Researcher: The target is a bacterial ABM domain-containing protein: MILVSIKIDVRSAKQKELEQTLAALAGRVRKETGCISSAFYREVENENALCVLEEWATQTDLDAHLESDNFRVLRGAVKLLNGPAEMSFHSVSQTQGEEAVEAARERRASGR

The starting binder is a nanobody, numbered sequentially along its chain: EVQLVESGGGLVQAGGSLRLSCVASGITVEDHQMAWYRQPPGNERDWVATIYGDVLLYADSVKGRFTVSRDNAKNTLYLQMNSLEPEDTATYYCWDIDAEIWGQGTLVTVSS

Folding the sequences together gives this model.
Amino acid sequence: MILVSIKIDVRSAKQKELEQTLAALAGRVRKETGCISSAFYREVENENALCVLEEWATQTDLDAHLESDNFRVLRGAVKLLNGPAEMSFHSVSQTQGEEAVEAARERRASGR
Amino acid sequence: EVQLVESGGGLVQAGGSLRLSCVASGITVEDHQMAWYRQPPGNERDWVATIYGDVLLYADSVKGRFTVSRDNAKNTLYLQMNSLEPEDTATYYCWDIDAEIWGQGTLVTVSS
């Protein structure tokens, strides 16, 4: 599983426009082969920051997305806004749910 | 030299329709991310629609009423505007996102 994080710093006058673009793209991206999830978030403590978070099943599926018209349109919207964007790609070997919290408590109790 | 020339604006009654054209030279519209913007009198330019490949995006205010398209043989971008309302009154601009070039605009006036 590949986790993708895109942090976009946008001038507030253009933030509504970027949010509309992201909302319109989200439905299209979620239909792409291997897209597990796609969502975007506004940073509460930095009103000029938006974060896109995506999960992709395989590197092959992600590579196809990065060459897609959907991704090209996202890049164009970011370019228009003259804001920097930071992209991070994380290869995830393991995903755990809430059981990780209990496992951490058990490790600390026994390994002290 | 890249040039975008809009045409098709005019005076129309509320509920009416217009089709705007944007004829491009110096680029191939099929290969570029293109957009329509509008500037209402005394206001900032607002995004209307974006087209790239099979990706068509619309601002919420025009969804279901406006359709963006292109004719690759004529190297022309279109904006079909239906069910026009007085708040659609604006100068409409064609924008090439990749070349960063604006057209000169075409005025649309929607009367009550």

Modeller: Every structure and every change in binding discussed here is predicted computationally, and none is confirmed by measurement.

Researcher: Pick the word for the L57M/I97R design's predicted binding: stronger or weaker?

Modeller: Much weaker. In the starting binder, L57 in CDR2 rests against the target's helical residues A24 and L25, and I97 in CDR3 lies over the target's G76. Both hydrophobic contacts receive more flexible side chains, one of them charged. The variant has no reliable placement on the target, and the two effects cannot be separated.

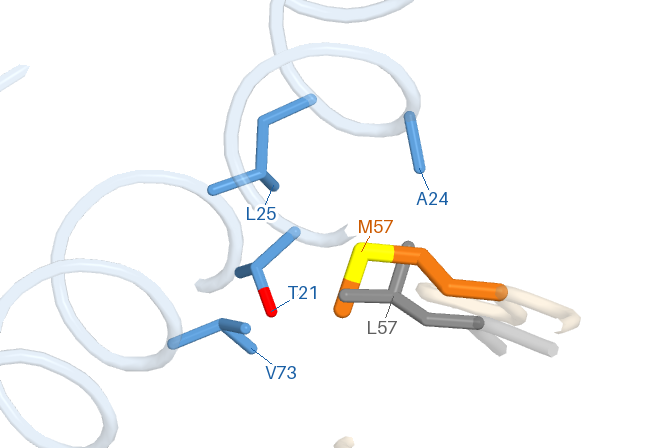
L57M near target T21, A24, L25 and V73, with the old side chain gray, the new one orange and target residues blue. The close-ups each come from a single predicted structure, whose polar contacts are dashed; only those that persist from model to model count as bonds in the text.

Researcher: Is the Q33Y design expected to bind less or more avidly than the current lead, our starting sequence?

Modeller: Less avidly. The binder's Q33, in CDR1, hydrogen-bonds to the backbone of target R72 and touches target V73. The model cannot dock the tyrosine version with confidence. A rigid ring may be unable to reach the backbone as the slender amide does.

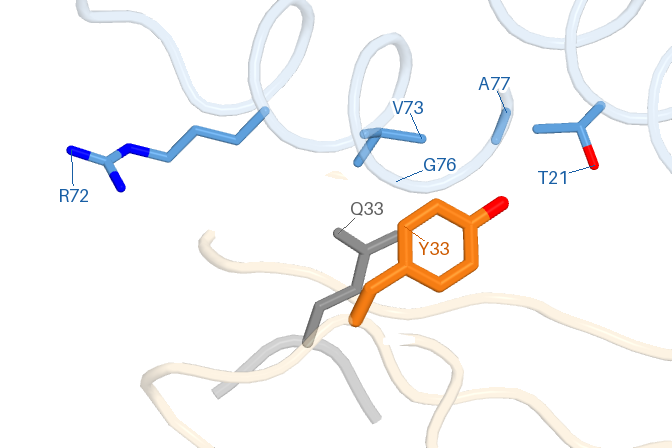
Q33Y beside target R72, V73, G76 and A77.

Researcher: Does predicted binding survive L57Y intact?

Modeller: No, it weakens sharply, and the binding mode becomes uncertain. The surface at target A24 and L25 accommodates leucine, but probably has too little room for a long aromatic side chain with a polar tip.

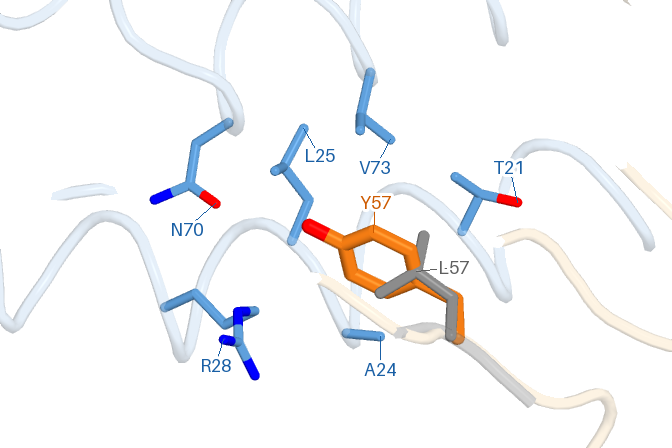
L57Y with target T21, A24, L25 and R28.

Researcher: Is the A59K/I97E design predicted to be stronger or weaker?

Modeller: Weaker, with no dependable model of the complex. The binder's A59, in CDR2, only grazes target Q20, while I97 covers target G76. Glycine leaves the helix surface open to close packing, and a carboxylate there could be costly to strip of water. The added lysine may also contribute.

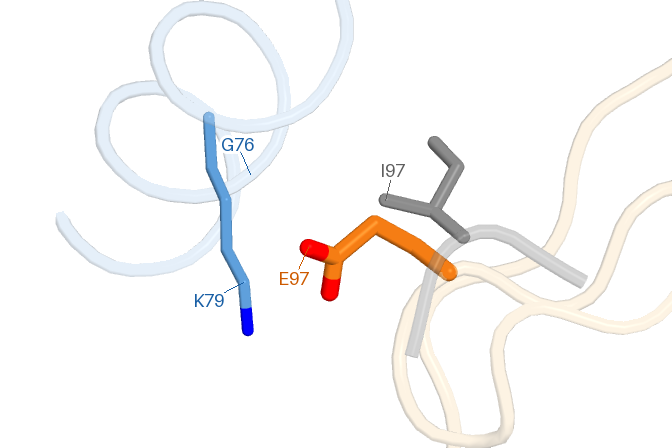
I97E near target G76 and K79.

Researcher: Should V55I/D98L bind less or more avidly than the current lead?

Modeller: Less avidly, by prediction. The binder's V55, in CDR2, nestles among target R28, D69, N70 and V73. Its D98, in CDR3, forms a salt bridge with target R72 and a backbone hydrogen bond to target K79. Leucine cannot make that salt bridge, which is a plausible cost, but the new pose is uncertain and the extra bulk at 55 could matter too.

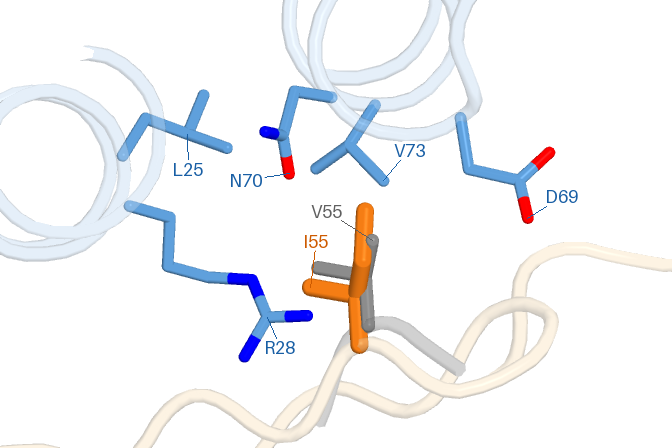
V55I among target R28, D69, N70 and V73.

Researcher: Does modelled binding come through Y52F intact?

Modeller: Yes, it is about unchanged. The binder's Y52, in CDR2, lies against target D69, R72 and V73 and hydrogen-bonds to R72. Phenylalanine keeps that packing and gives up the hydrogen bond, which suggests the hydroxyl adds little. The current lead keeps its tyrosine.

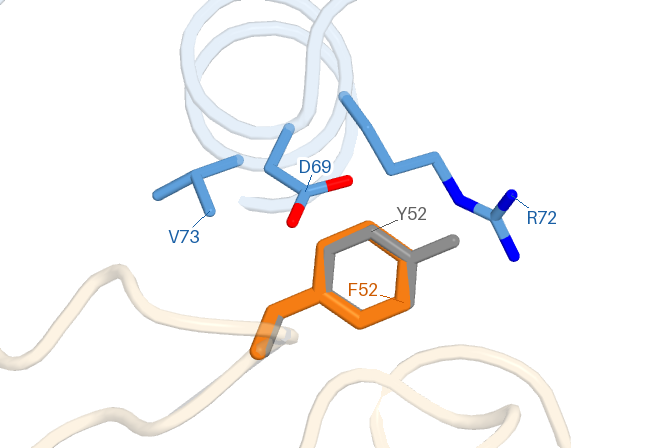
Y52F against target D69, R72 and V73.

Researcher: Which word fits the prediction for Y52K/E100Q, stronger or weaker?

Modeller: Weaker, by a wide margin, and no clear pose emerges. Lysine replaces the binder's packing ring with a positive charge near target R72. In CDR3, glutamine removes the charge through which E100 pairs with target K79. Either could account for the loss.

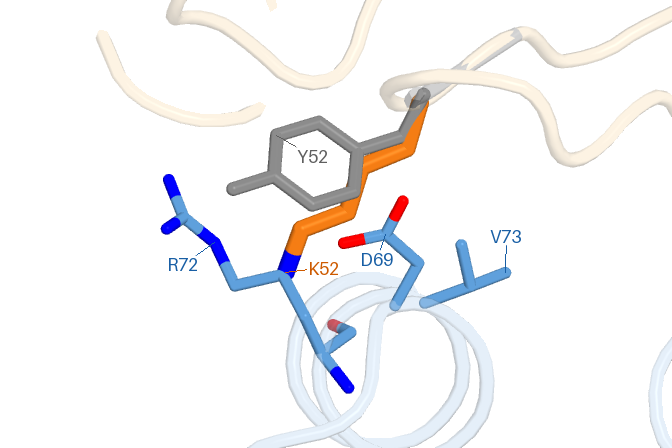
Y52K, laid onto the earlier design's pose, with target D69, R72 and V73.

Researcher: Is V55W expected to bind less or more avidly?

Modeller: About equally. Tryptophan keeps valine's contacts with target R28, N70 and V73, leaves D69, reaches A24 and L25, and hydrogen-bonds to N70. The binder's Y52 and D60 gain hydrogen bonds to target D69 and Q20, respectively. However, binder L57 loses its hold on A24 and L25, and binder Q33 stops packing against V73. The gains and losses seem to cancel, so V55 stays.

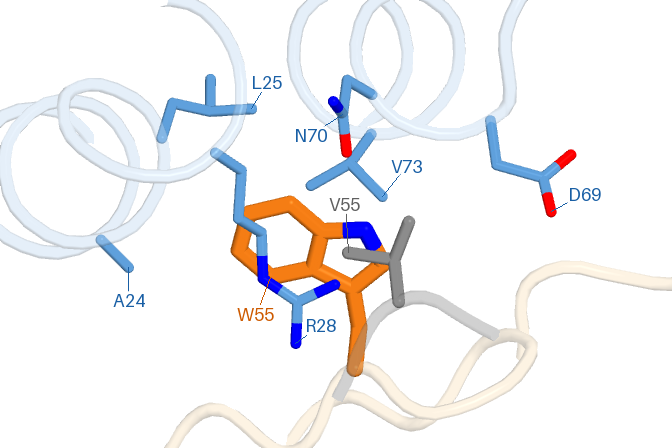
V55W with target A24, L25, R28, N70 and V73.

Researcher: Does predicted binding hold up under L57K?

Modeller: No, it falls steeply, and the binder has no convincing position. Lysine would bring a charge to the place where leucine meets target A24 and L25, and neither nonpolar side chain can compensate for it.

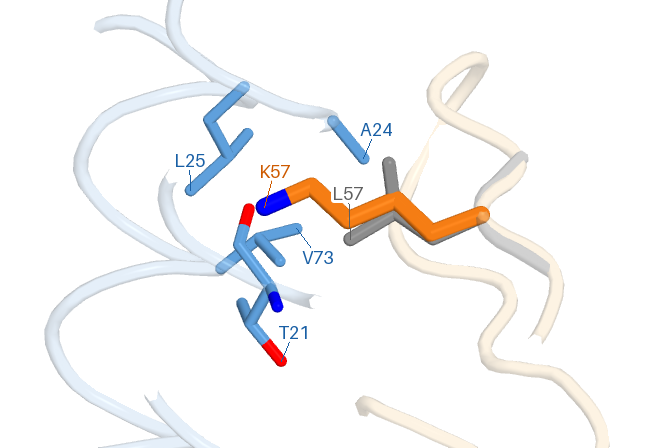
L57K, laid onto the earlier design's pose, with target T21, A24, L25 and V73.

Researcher: And is L57I modelled as stronger or weaker?

Modeller: Stronger. Isoleucine lies against target T21 and A24, where leucine touched A24 and L25. The hydrogen bond from binder Q33 also shifts from the backbone of target R72 to that of V73. Set beside the other substitutions at 57, this suggests a preference for a compact, branched hydrocarbon. L57I becomes the current lead.

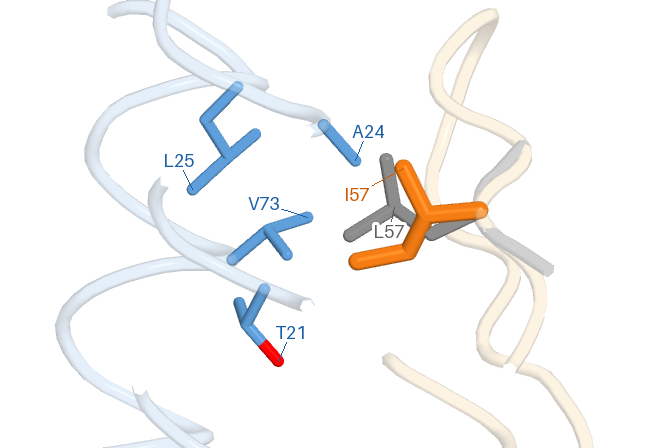
L57I beside target T21, A24, L25 and V73.

Researcher: With I57 in place, should V55D bind less or more avidly?

Modeller: Far less avidly in the prediction, which settles on no trustworthy pose. Aspartate might seem a partner for target R28, but the binder's valine also touches the acidic D69 and nonpolar V73. Repulsion and the cost of burying a charge probably outweigh any attraction.

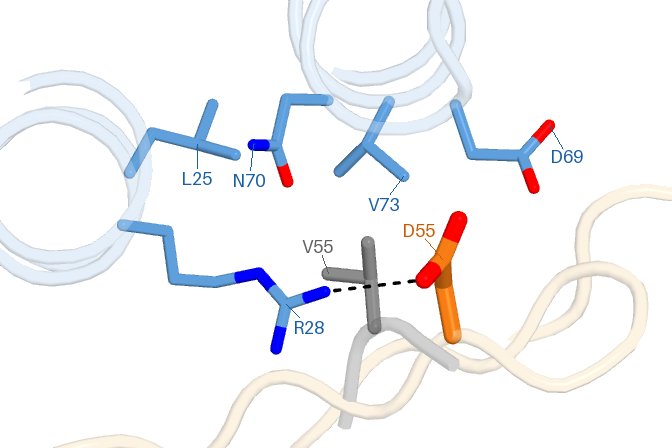
V55D among target R28, D69, N70 and V73.

Researcher: Is binding expected to survive V55T intact?

Modeller: No, it weakens greatly, and the docking is unreliable. Threonine has nearly valine's shape, with a hydroxyl replacing a methyl. Since the much larger tryptophan is tolerated, I infer that binder position 55 depends more on nonpolar surface, facing target V73 and its neighbors, than on exact size.

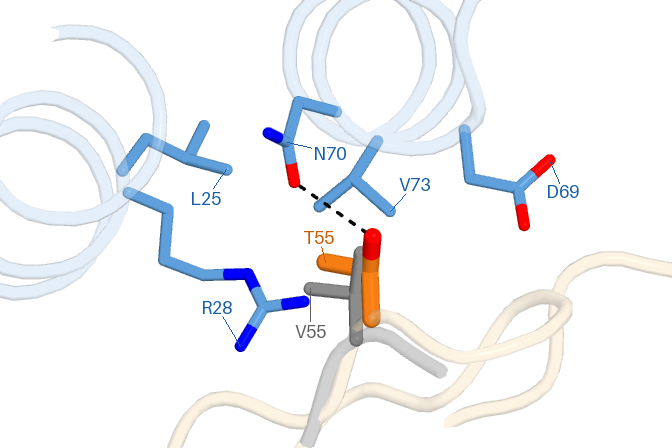
V55T with target L25, R28, D69, N70 and V73.

Researcher: Stronger or weaker for I97F, as computed?

Modeller: Stronger. Phenylalanine covers target G76, as isoleucine does, and also reaches L80. Elsewhere, the binder's framework residue E44 gains a salt bridge with target K14, while binder E100 loses its packing against target K79. A flat ring plausibly suits the open helix surface, though the gain need not come from the L80 contact. The current lead now carries L57I/I97F.

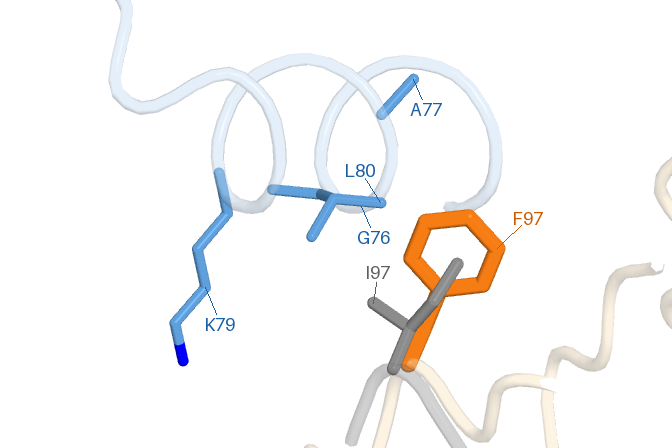
I97F over target G76, A77, K79 and L80.

Researcher: Is Q33W/Y52H predicted to bind less or more avidly than that lead?

Modeller: Much less avidly, with no well-defined complex. Tryptophan replaces the binder amide that hydrogen-bonds to the backbone of target V73, and histidine puts a smaller, more polar ring against target D69, R72 and V73. Crowding at 33 would fit the Q33Y result, but neither substitution is isolated here.

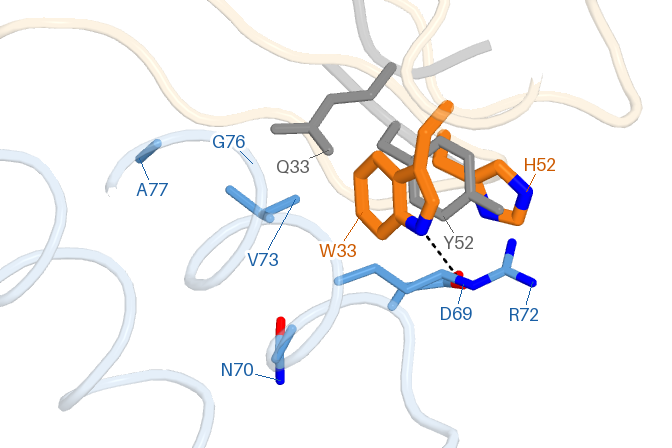
Q33W/Y52H near target D69, R72, V73 and G76.

Researcher: Does predicted binding survive Y52L/G53R intact?

Modeller: Yes, and it improves. Leucine keeps tyrosine's packing against target D69, R72 and V73, without the hydrogen bond. Next door in CDR2, G53 scarcely reaches D69, whereas arginine lies against it and forms a salt bridge, despite sitting near the positive target R72. The binder's D31 gains a backbone hydrogen bond to R72, and its V55 loses contact with target N70. The salt bridge is an appealing explanation, but the credit belongs to the pair, and both join the current lead.

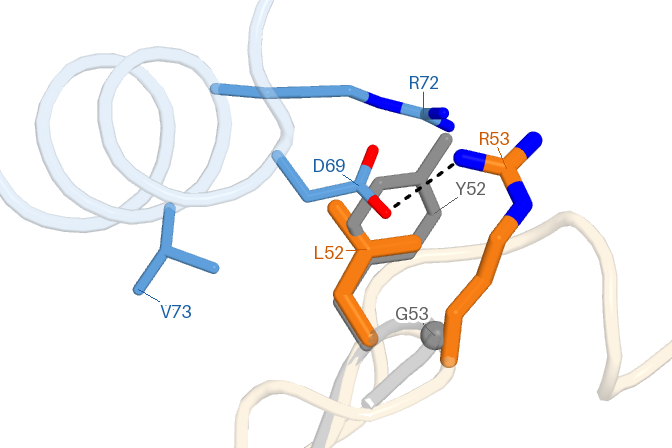
Y52L/G53R with target D69, R72 and V73.

Researcher: What is the predicted word for L52I, stronger or weaker?

Modeller: Weaker. Isoleucine still touches target D69 and R72 but loses V73, which binder T50 now contacts. The hydrogen bonds from binder D31 to target R72 and from binder Q33 to target V73 both disappear. Branching next to the backbone may fit poorly here and displace CDR1, since leucine, phenylalanine and tyrosine all branch farther out.

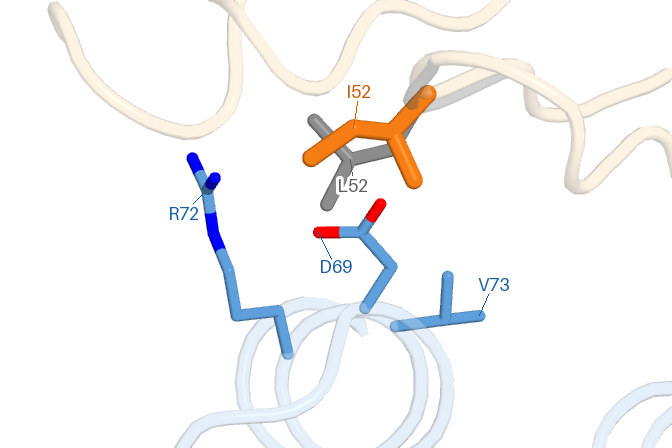
L52I against target D69, R72 and V73.

Researcher: Should F97V bind less or more avidly than the current lead?

Modeller: The prediction is about equal. Valine stays on target G76, gives up L80 and makes a backbone hydrogen bond to target K79, against which binder E100 packs again. So a ring is not essential, although the contacts do not clearly explain why valine matches phenylalanine when isoleucine, in an earlier lead, falls short. F97 stays.

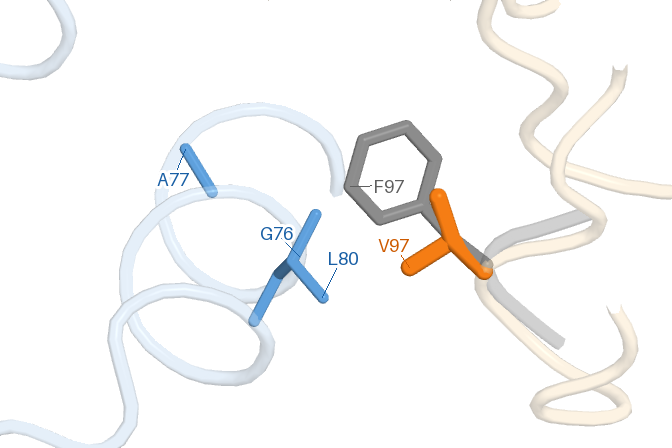
F97V near target G76, A77 and L80.

Researcher: Does D31E leave modelled binding intact?

Modeller: Yes, with little change. This CDR1 residue hydrogen-bonds to target R72 through its own backbone, and glutamate does the same, so a longer side chain would hardly be expected to matter. The current lead keeps D31.

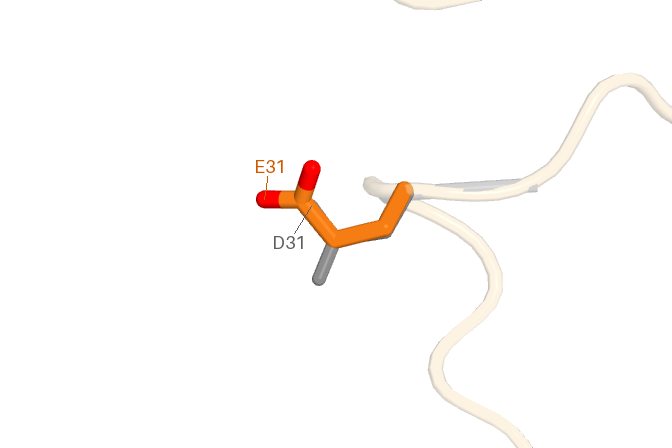
D31E, with no target residue close enough to be drawn.

Researcher: Is R53K/F97M predicted to be stronger or weaker?

Modeller: Weaker. Lysine still touches target D69 but lacks arginine's salt bridge, so keeping the charge does not keep the interaction. Methionine covers target G76 without reaching L80. Because valine gives up L80 at no net cost, I suspect the lost salt bridge, though the substitutions are only seen together.

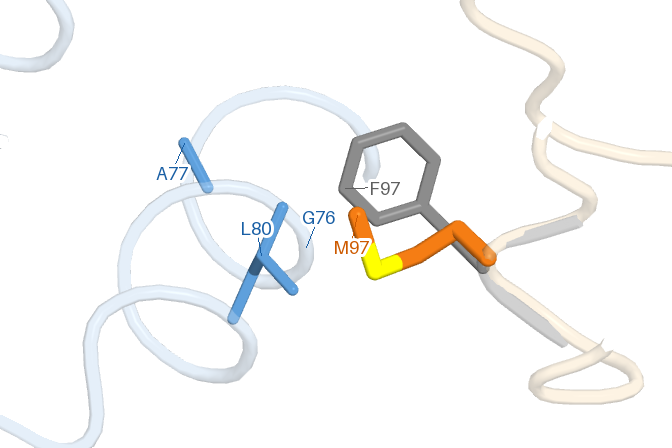
F97M near target G76, A77 and L80.

Researcher: Which design is the best overall?

Modeller: Y52L/G53R/L57I/I97F, which is predicted to bind far better than the start and has a confidently modelled interface. Its sequence is: EVQLVESGGGLVQAGGSLRLSCVASGITVEDHQMAWYRQPPGNERDWVATILRDVLIYADSVKGRFTVSRDNAKNTLYLQMNSLEPEDTATYYCWDFDAEIWGQGTLVTVSS

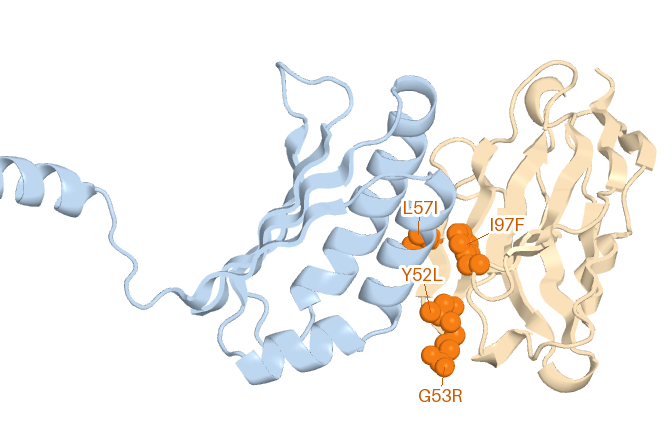
The final complex, with the target pale blue, the binder pale orange and the side chains that differ from the start as orange spheres.

Researcher: What does this target want from a binder?

Modeller: The predictions favor well-fitted nonpolar side chains on its helices, with charged partners around them. In the binder's CDR2, position 57 prefers isoleucine against target T21, A24 and L25. Position 55 needs nonpolar surface, from valine or tryptophan, beside target R28 and V73. Position 52 accepts leucine or a phenyl ring across target D69, R72 and V73, and the best design pairs leucine with an arginine at 53 that bridges to D69. In CDR3, phenylalanine or valine at 97 covers target G76, while W95 rests on target L80.

The modelled polar contacts worth keeping are binder Q33 to the backbone of target V73, binder D98 to target R72, and binder E100 to target K79, although those acids are only replaced alongside other substitutions. The binder's framework also meets target E17 through Y37 and W47, and target R11 and K14 through E44, but those positions are untested.

On the binder, the predictions argue against aspartate or threonine at 55, lysine or tyrosine at 57, isoleucine at 52, aromatic bulk at 33 and, more tentatively, a charge at 52 or 97.